The starting design was a helical minibinder that lay against a mostly helical face of its target, a phage tail assembly chaperone from Roseovarius.

Target sequence: MTSFRFNPRPTTWVTVRLNVPAEDGPQVQTFRAKFLILPQEERNRLGTLDGKAGLEQVWLDWQEIADVDGKPIPYSDALRAELLEFDYVLLGVADAYARAMMGIEAKN

Starting binder sequence: QAIYESFLRIFFSAFRIYVRNNNIDVVPISQEEFIDIFIEYLKENDLDELLDYFLKSENEEVFDEFVKEDYEKLKKLQEKKKQ

Folding the sequences together gives this model.
């Protein structure tokens, strides 16, 4: 039996799936995102923000985002803001966060 | 339900960017046609199962209110640009 270890900022890593526009039609691309786990009432307050601002409160880090040459791009707040100007990014990140939060609520 | 409202607002934020980038004219279409386009957009992005979860009976009124608000805002914005 493991002792309780309190983490006041719990996080989780999930796979984000993007439907990236391409010349031959949408292409599925993936990366890993670190999300802050918030209680439902705190998430409700984020819902009063626009979609980009809301996700910037909970999307904390990433792995496996690369440039056109396949070189990894490290996390930065500035690039996160740029990525969220694309509708397919905003939608894919939101979907991943929603599914993660619903999975957590279902277990509780 | 508050989780429903939070994600629906994000979905509409993405949809407005899509409408702008694809030059979709919503001025001549009805609210019902606007809803059909929005739902098709979500289905094309593999969100129909998540949408069904959000549209369980207790949330239908909230969905209608959000769609109406966003439709009217976008329609007025596009009407202004045509003047």
């Amino acid at each position: 039996m493991t002792s309780f270890r309190f983490n006041p900022r719990p996080t989780t890593w999930v796979t984000v799936r993007l439907n990236v526009p391409a010349e031959d039609g949408p292409q599925v691309q993936t990366f890993r995102a670190k999300f802050l786990i918030l209680p439902q009432e705190e998430r409700n307050r984020l819902g009063t923000l626009d979609g980009k601002a809301g996700l910037e409160q909970v999307w904390l880090d990433w792995q496996e985002i690369a440039d056109v040459d396949g070189k990894p791009i490290p996390y930065s707040d500035a690039l996160r803001a740029e990525l969220l100007e694309f509708d397919y990014v905003l939608l894919g990140v939101a979907d991943a966060y929603a599914r993660a939060m619903m999975g957590i609520e279902a277990k509780n | 339900q508050a989780i429903y409202e939070s994600f629906l607002r994000i979905f509409f934020s993405a949809f407005r960017i899509y409408v702008r980038n694809n030059n979709i004219d919503v001025v001549p279409i009805s609210q019902e046609e606007f809803i059909d386009i929005f739902i098709e957009y979500l289905k094309e992005n593999d969100l129909d199962e998540l949408l069904d979860y959000f549209l369980k009976s207790e949330n239908e009124e909230v969905f209608d209110e959000f769609v109406k608000e966003d439709y009217e805002k976008l329609k007025k914005l596009q009407e202004k640009k045509k003047q």

The binder's first helix ran along the target, with Phe7 against target Tyr97 and Ala98, and Ile10 against target Gly51, Leu55, Leu90 and Ala94. Binder Phe11, Ala14, Tyr41 and Leu47 gathered around target Leu91, while the third helix covered target Met102.

All structures and binding effects here are computed estimates that await experimental confirmation. Each variant was built on the best design so far, called the reference, and compared with it.

## Variant 1: E44F/D46N

Introducing E44F/D46N greatly weakened predicted binding. Binder Glu44 had only grazed target Asn19, but Asp46 had formed a salt bridge with target Arg17, which neutral asparagine cannot do. No reliable pose emerged, so that explanation remained tentative.

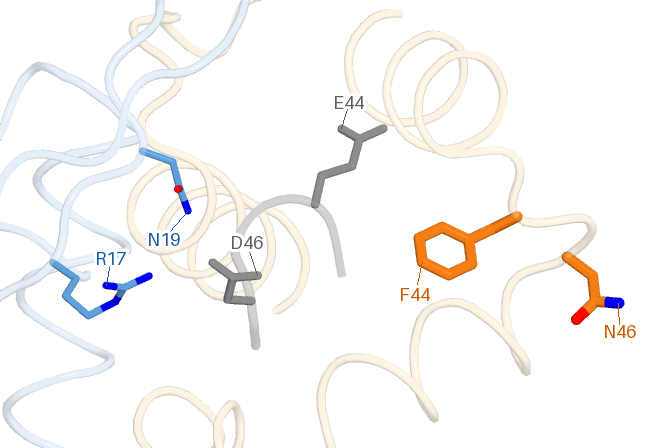
E44F/D46N overlaid on the earlier pose near target Arg17 and Asn19, with old side chains gray, new ones orange and target residues blue. The close-ups each come from a single predicted structure, whose polar contacts are dashed; a bond that most other predictions lack is treated as absent in the text.

## Variant 2: Y18K

When Y18K was modeled, the complex was strongly destabilized and could not be placed confidently. Binder Tyr18 had hardly met target Asp87, so its contacts did not explain the loss. The ring may have supported the binder's own fold.

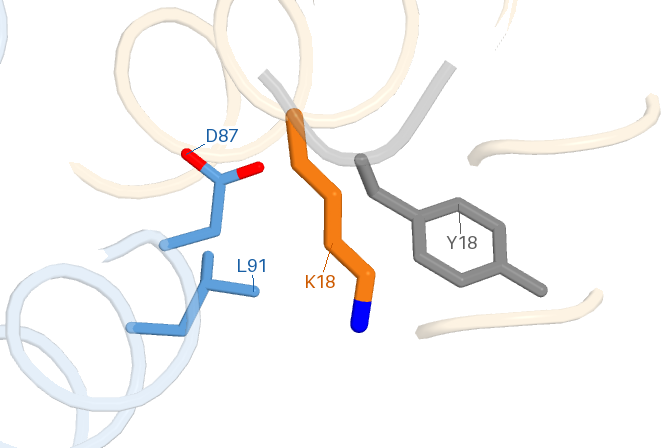
Y18K near target Asp87 and Leu91.

## Variant 3: I3G/I17L

With I3G/I17L, binding rose, per the model. Binder Leu17 kept isoleucine's packing on target Asp87 and added Glu85, while Gly3 shed most of Ile3's glancing contacts. Binder Tyr4 gained packing on target Met102, though Ser6 lost its hydrogen bond to the target Arg43 backbone. Neither mutation could be credited alone, and the pair became the reference.

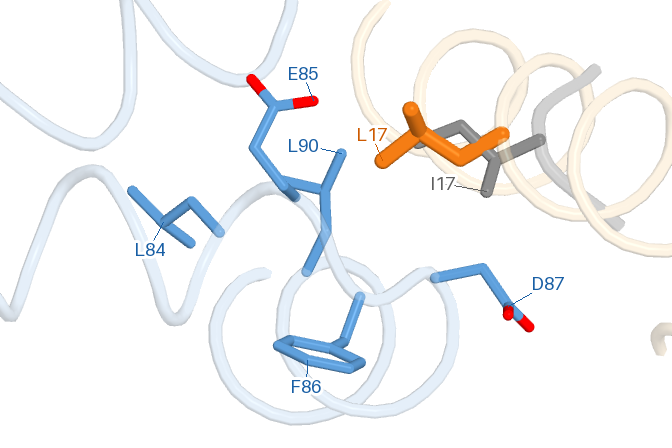
I17L beside target residues Leu84 through Asp87 and Leu90.

## Variant 4: R9L/L17F

R9L/L17F strongly disfavored predicted binding, leaving no trustworthy pose. Leucine cannot reproduce binder Arg9's side-chain hydrogen bond to the target Gly47 backbone, and phenylalanine may have been too bulky beside target Glu85 and Asp87.

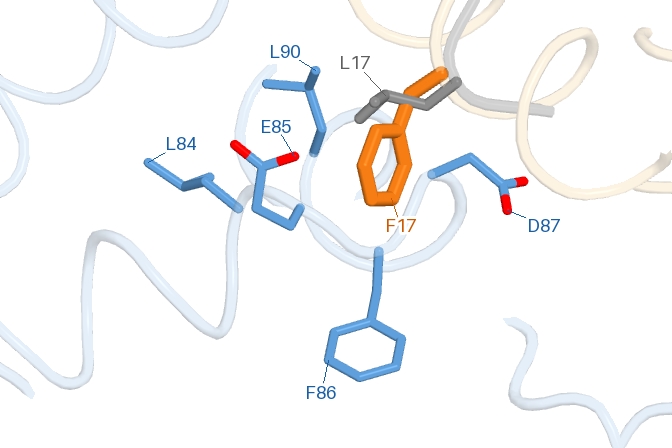
L17F overlaid on the earlier pose near target Glu85, Phe86 and Asp87.

## Variant 5: L17R/Y41I

Predicted binding under L17R/Y41I was severely impaired, and the pose was unresolved. Arginine might seem a natural partner for target Glu85 and Asp87, but its effect was not isolated. The other mutation removed binder Tyr41, which had both hydrogen-bonded to target Asp87 and packed on Leu91.

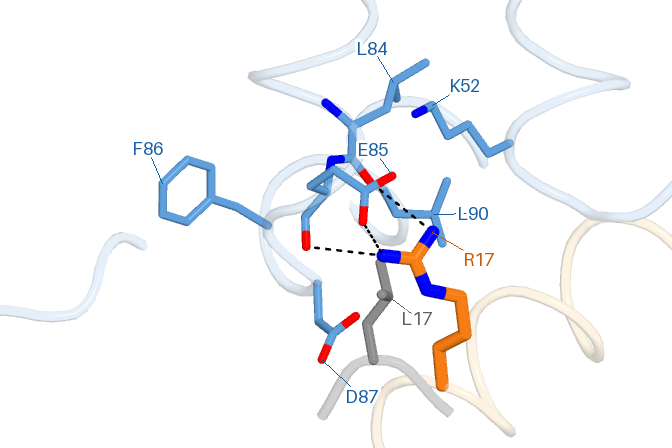
L17R near target Lys52, Glu85 and Asp87.

## Variant 6: F11W/L17A

Applying F11W/L17A sent predicted binding sharply down, with no dependable pose. Binder Phe11 had fitted against target Leu91, Ala94 and Asp95, where tryptophan may have lacked room. Alanine was probably too short to keep binder Leu17's packing.

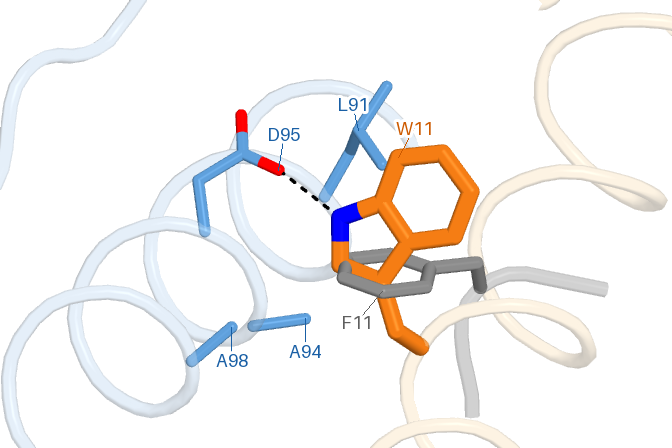
F11W near target Leu91, Ala94, Asp95 and Ala98.

## Variant 7: D46E

Introducing D46E weakened predicted binding. Binder Asp46 by then only brushed the target, whereas the longer glutamate formed a salt bridge with target Arg17 and a backbone hydrogen bond to Arg99. However, binder Glu49 lost its salt bridge to target Arg99, and Leu17 left target Glu85. The new bonds apparently did not repay those losses.

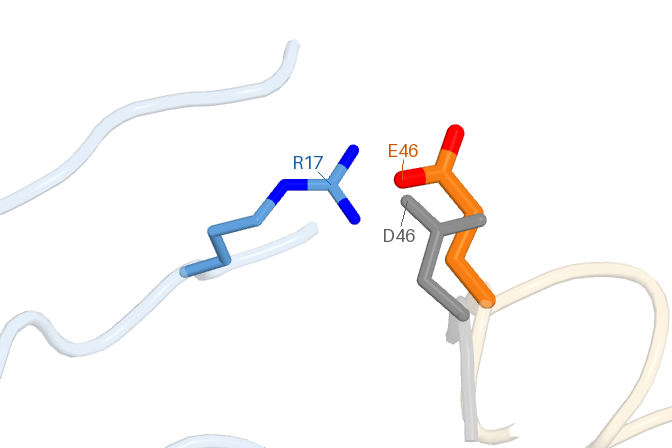
D46E near target Arg17, with the old binder overlaid on the new pose.

## Variant 8: R16H/L17Y

When R16H/L17Y was modeled, the complex was greatly destabilized and its arrangement was uncertain. Histidine, shorter and mostly neutral, was unlikely to keep binder Arg16's salt bridge with target Asp50. Tyrosine may also have crowded the site beside target Glu85 and Asp87.

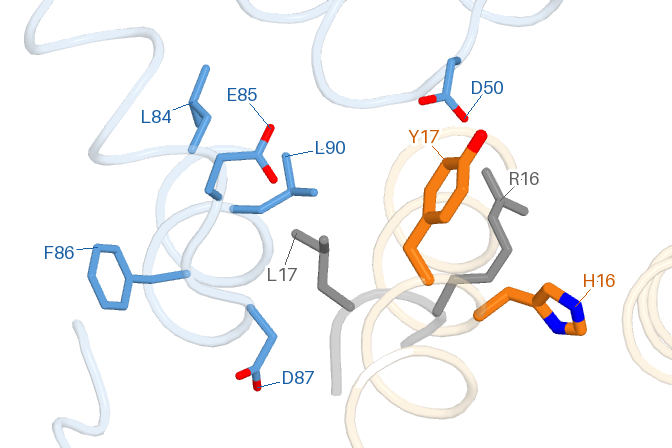
R16H/L17Y overlaid on the earlier pose near target Asp50, Glu85 and Asp87.

## Variant 9: S6M

With S6M, binding rose substantially, per the model. Binder Ser6 had only skimmed target Arg43 and Gly47, but methionine packed on target Leu46, Gly54, Leu55, Val58 and Tyr97. Its long, flexible side chain probably filled a hydrophobic hollow beyond serine's reach.

The pose shifted, adding hydrogen bonds from the binder's Gly3 backbone to target Asn44 and from Tyr4 to target Glu105, while binder Phe11 lost some packing. This variant became the reference.

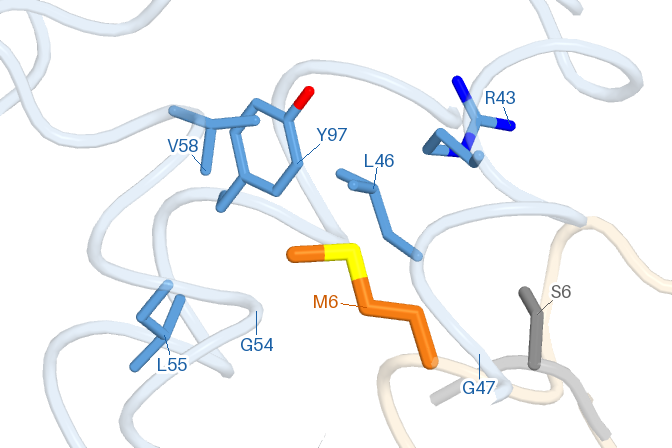
S6M among target Leu46, Gly54, Leu55, Val58 and Tyr97.

## Variant 10: F7Y/R9P

F7Y/R9P strongly disfavored predicted binding. Binder Tyr7 kept phenylalanine's packing on target Tyr97 and Ala98, but Pro9 merely rested on target Gly47, where arginine had made a hydrogen bond. Proline also tends to disrupt helices, making it the likelier cause, and the binder's Gly3 and Tyr4 hydrogen bonds disappeared.

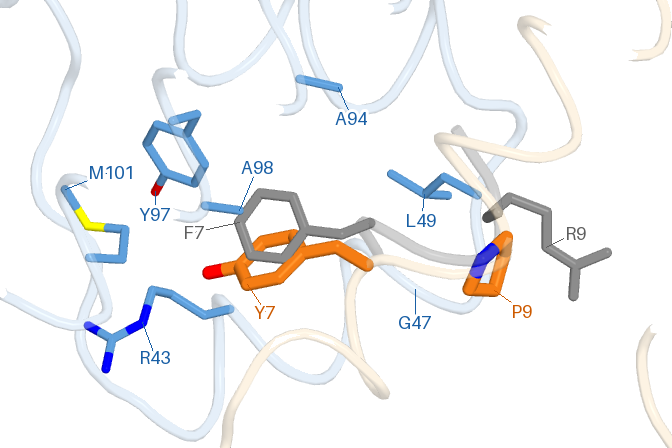
F7Y/R9P near target Gly47, Tyr97 and Ala98.

## Variant 11: D46E

Predicted binding under D46E, now on the Met6 reference, was impaired. Binder Asp46 had grazed target Asn19, and glutamate added only faint contacts with target Arg17 and Arg99. Binder Tyr4 lost its bond to target Glu105. The extra length helped in neither background, though local contacts did not show why.

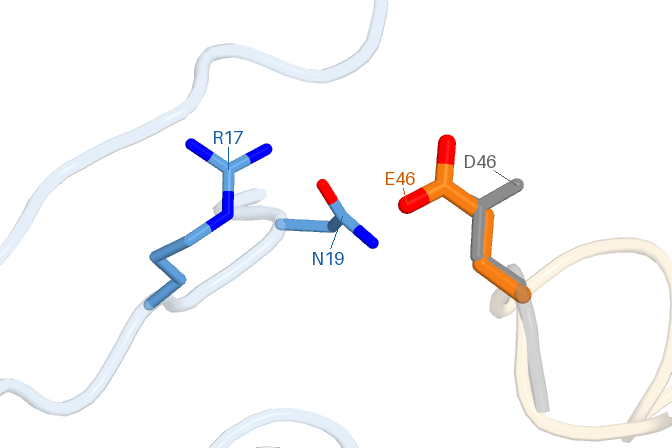
D46E near target Arg17 and Asn19.

## Variant 12: L50I/F66Y

Applying L50I/F66Y sent predicted binding far down. Binder Leu50 had packed on target Met102, whereas isoleucine, which branches closer to the backbone, packed on target Asp95 and Arg99 instead. Binder position 66 stayed marginal to target Gly47 with either ring. The distant Gly3 and Tyr4 hydrogen bonds were also lost, suggesting the binder sat differently.

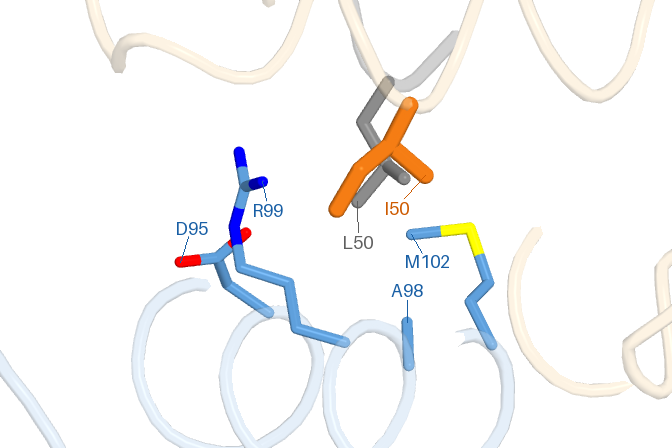
L50I near target Asp95, Ala98, Arg99 and Met102.

## Variant 13: L50I/Y53F

Introducing L50I/Y53F weakened predicted binding. Binder Phe53 packed on target Met102 as tyrosine had, but Ile50 made only light contacts. Both isoleucine variants gave up Leu50's packing on that methionine, hinting that leucine's shape suited the site better.

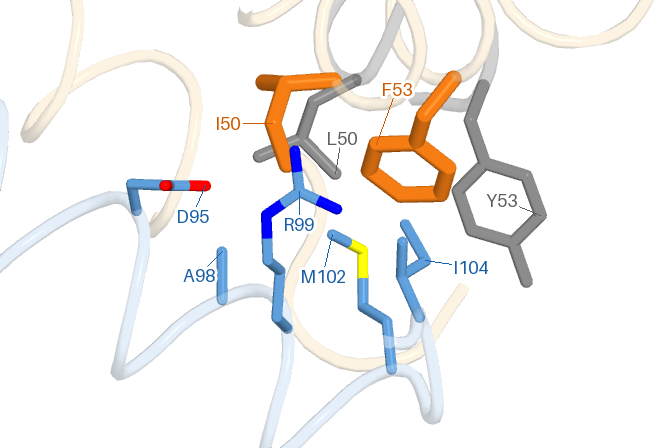
L50I/Y53F near target Asp95, Arg99, Met102 and Ile104.

## Variant 14: F7I

When F7I was modeled, the complex was strongly destabilized. Binder Ile7 kept contact with target Ala98 but lost Tyr97, and neighboring binder Met6 slipped off target Leu55. Hydrophobicity alone seemed insufficient here, and the ring's reach and flat face probably mattered.

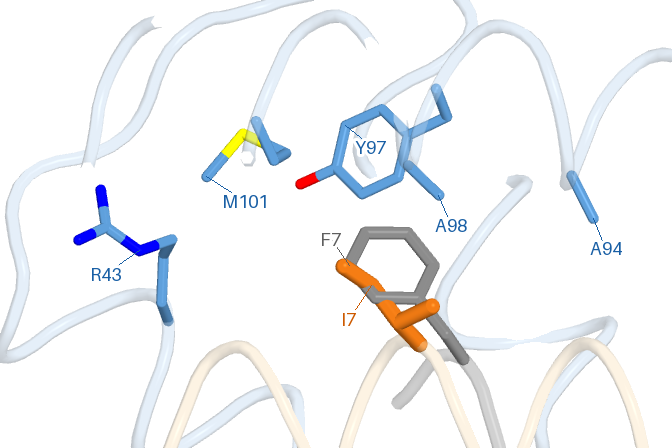
F7I near target Ala94, Tyr97, Ala98 and Met101.

## Variant 15: Q1S/Y53F

With Q1S/Y53F, binding rose, per the model. Binder Gln1 had scarcely reached target Gln40, whereas Ser1 hydrogen-bonded to target Asn44 through both backbone and side chain. Binder Phe53 stayed on target Met102 without needing a hydroxyl, and Phe54 gained target Ala98. Binder Met6 traded target Gly54, Leu55 and Val58 for Arg43. The two mutations' shares could not be separated, and both entered the reference.

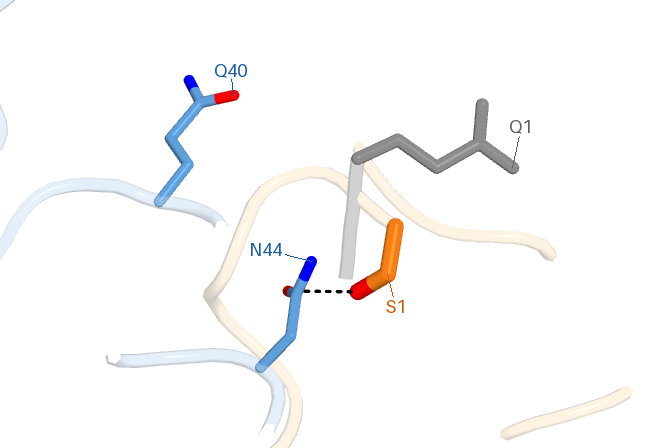
Q1S near target Gln40 and Asn44.

## Variant 16: I10Q/S13V

I10Q/S13V strongly disfavored predicted binding. Polar Gln10 retained only target Leu55 from binder Ile10's broad nonpolar seat. Binder Val13 packed on target Gly51 and Leu90 but forfeited serine's hydrogen bonds to target Asp50 and the Gly51 backbone. Each swap appeared to mismatch the polarity of its site.

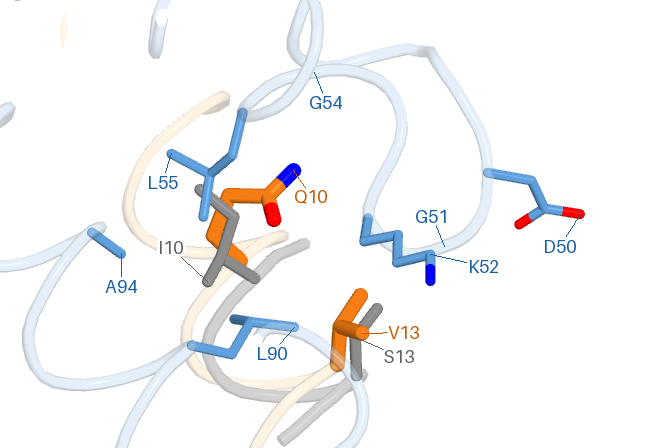
I10Q/S13V near target Asp50, Gly51, Leu55, Leu90 and Ala94.

## Variant 17: A14Y/L42V

Predicted binding under A14Y/L42V was severely impaired, and no credible pose was found. Binder Ala14 had nestled against target Asp87, Leu90 and Leu91, probably leaving no space for tyrosine. Binder Leu42 had little contact with target Leu91, though shortening it could have disturbed the fold.

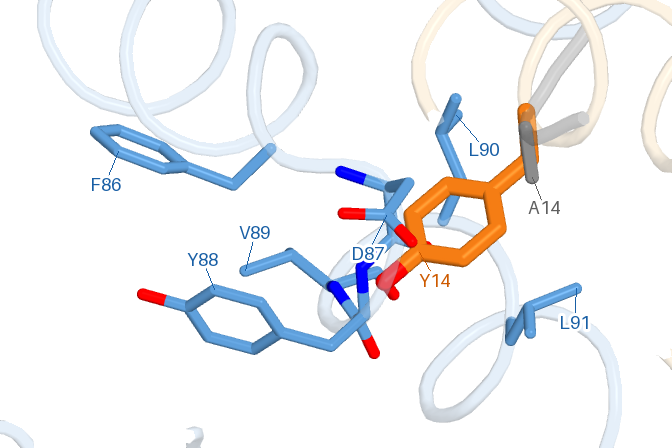
A14Y overlaid on the earlier pose near target Asp87, Leu90 and Leu91.

## The final design

Variant 15 was the best overall, carrying Q1S/I3G/S6M/I17L/Y53F. Its interface was modeled confidently, and its predicted binding was far better than that of the starting design.

Final binder sequence: SAGYEMFLRIFFSAFRLYVRNNNIDVVPISQEEFIDIFIEYLKENDLDELLDFFLKSENEEVFDEFVKEDYEKLKKLQEKKKQ

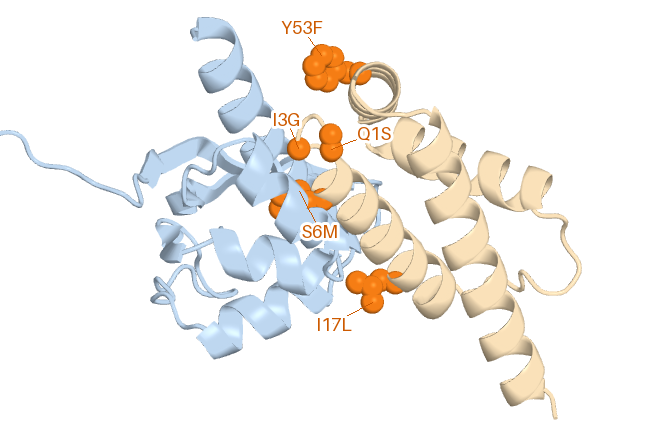
The final complex, with the target pale blue, the binder pale orange and side chains that differ from the start as orange spheres.

## What this target wants

The predictions favored a nonpolar strip along the binder's first helix. The clearest evidence, from single mutations, supported methionine at position 6 against target Leu46 and Tyr97, and an aromatic ring at 7 against target Tyr97 and Ala98. Paired mutations suggested keeping binder Ile10 and Phe11, a small residue at 14 and leucine at 17. Binder Leu50 and Phe53 suited target Met102.

Around that core, the favored design had specific polar partners. Binder Ser1 and Gly3 met target Asn44, Tyr4 met target Glu105, and Arg9 met the target Gly47 backbone. Binder Ser13 and Arg16 engaged target Asp50, and Tyr41 engaged target Asp87.

The predictions argued against isoleucine at binder position 7, lysine at 18 and glutamate at 46. Less directly, they discouraged proline at 9, a polar residue at 10, bigger rings at 11, any aromatic at 14 or 17, and isoleucine at 50.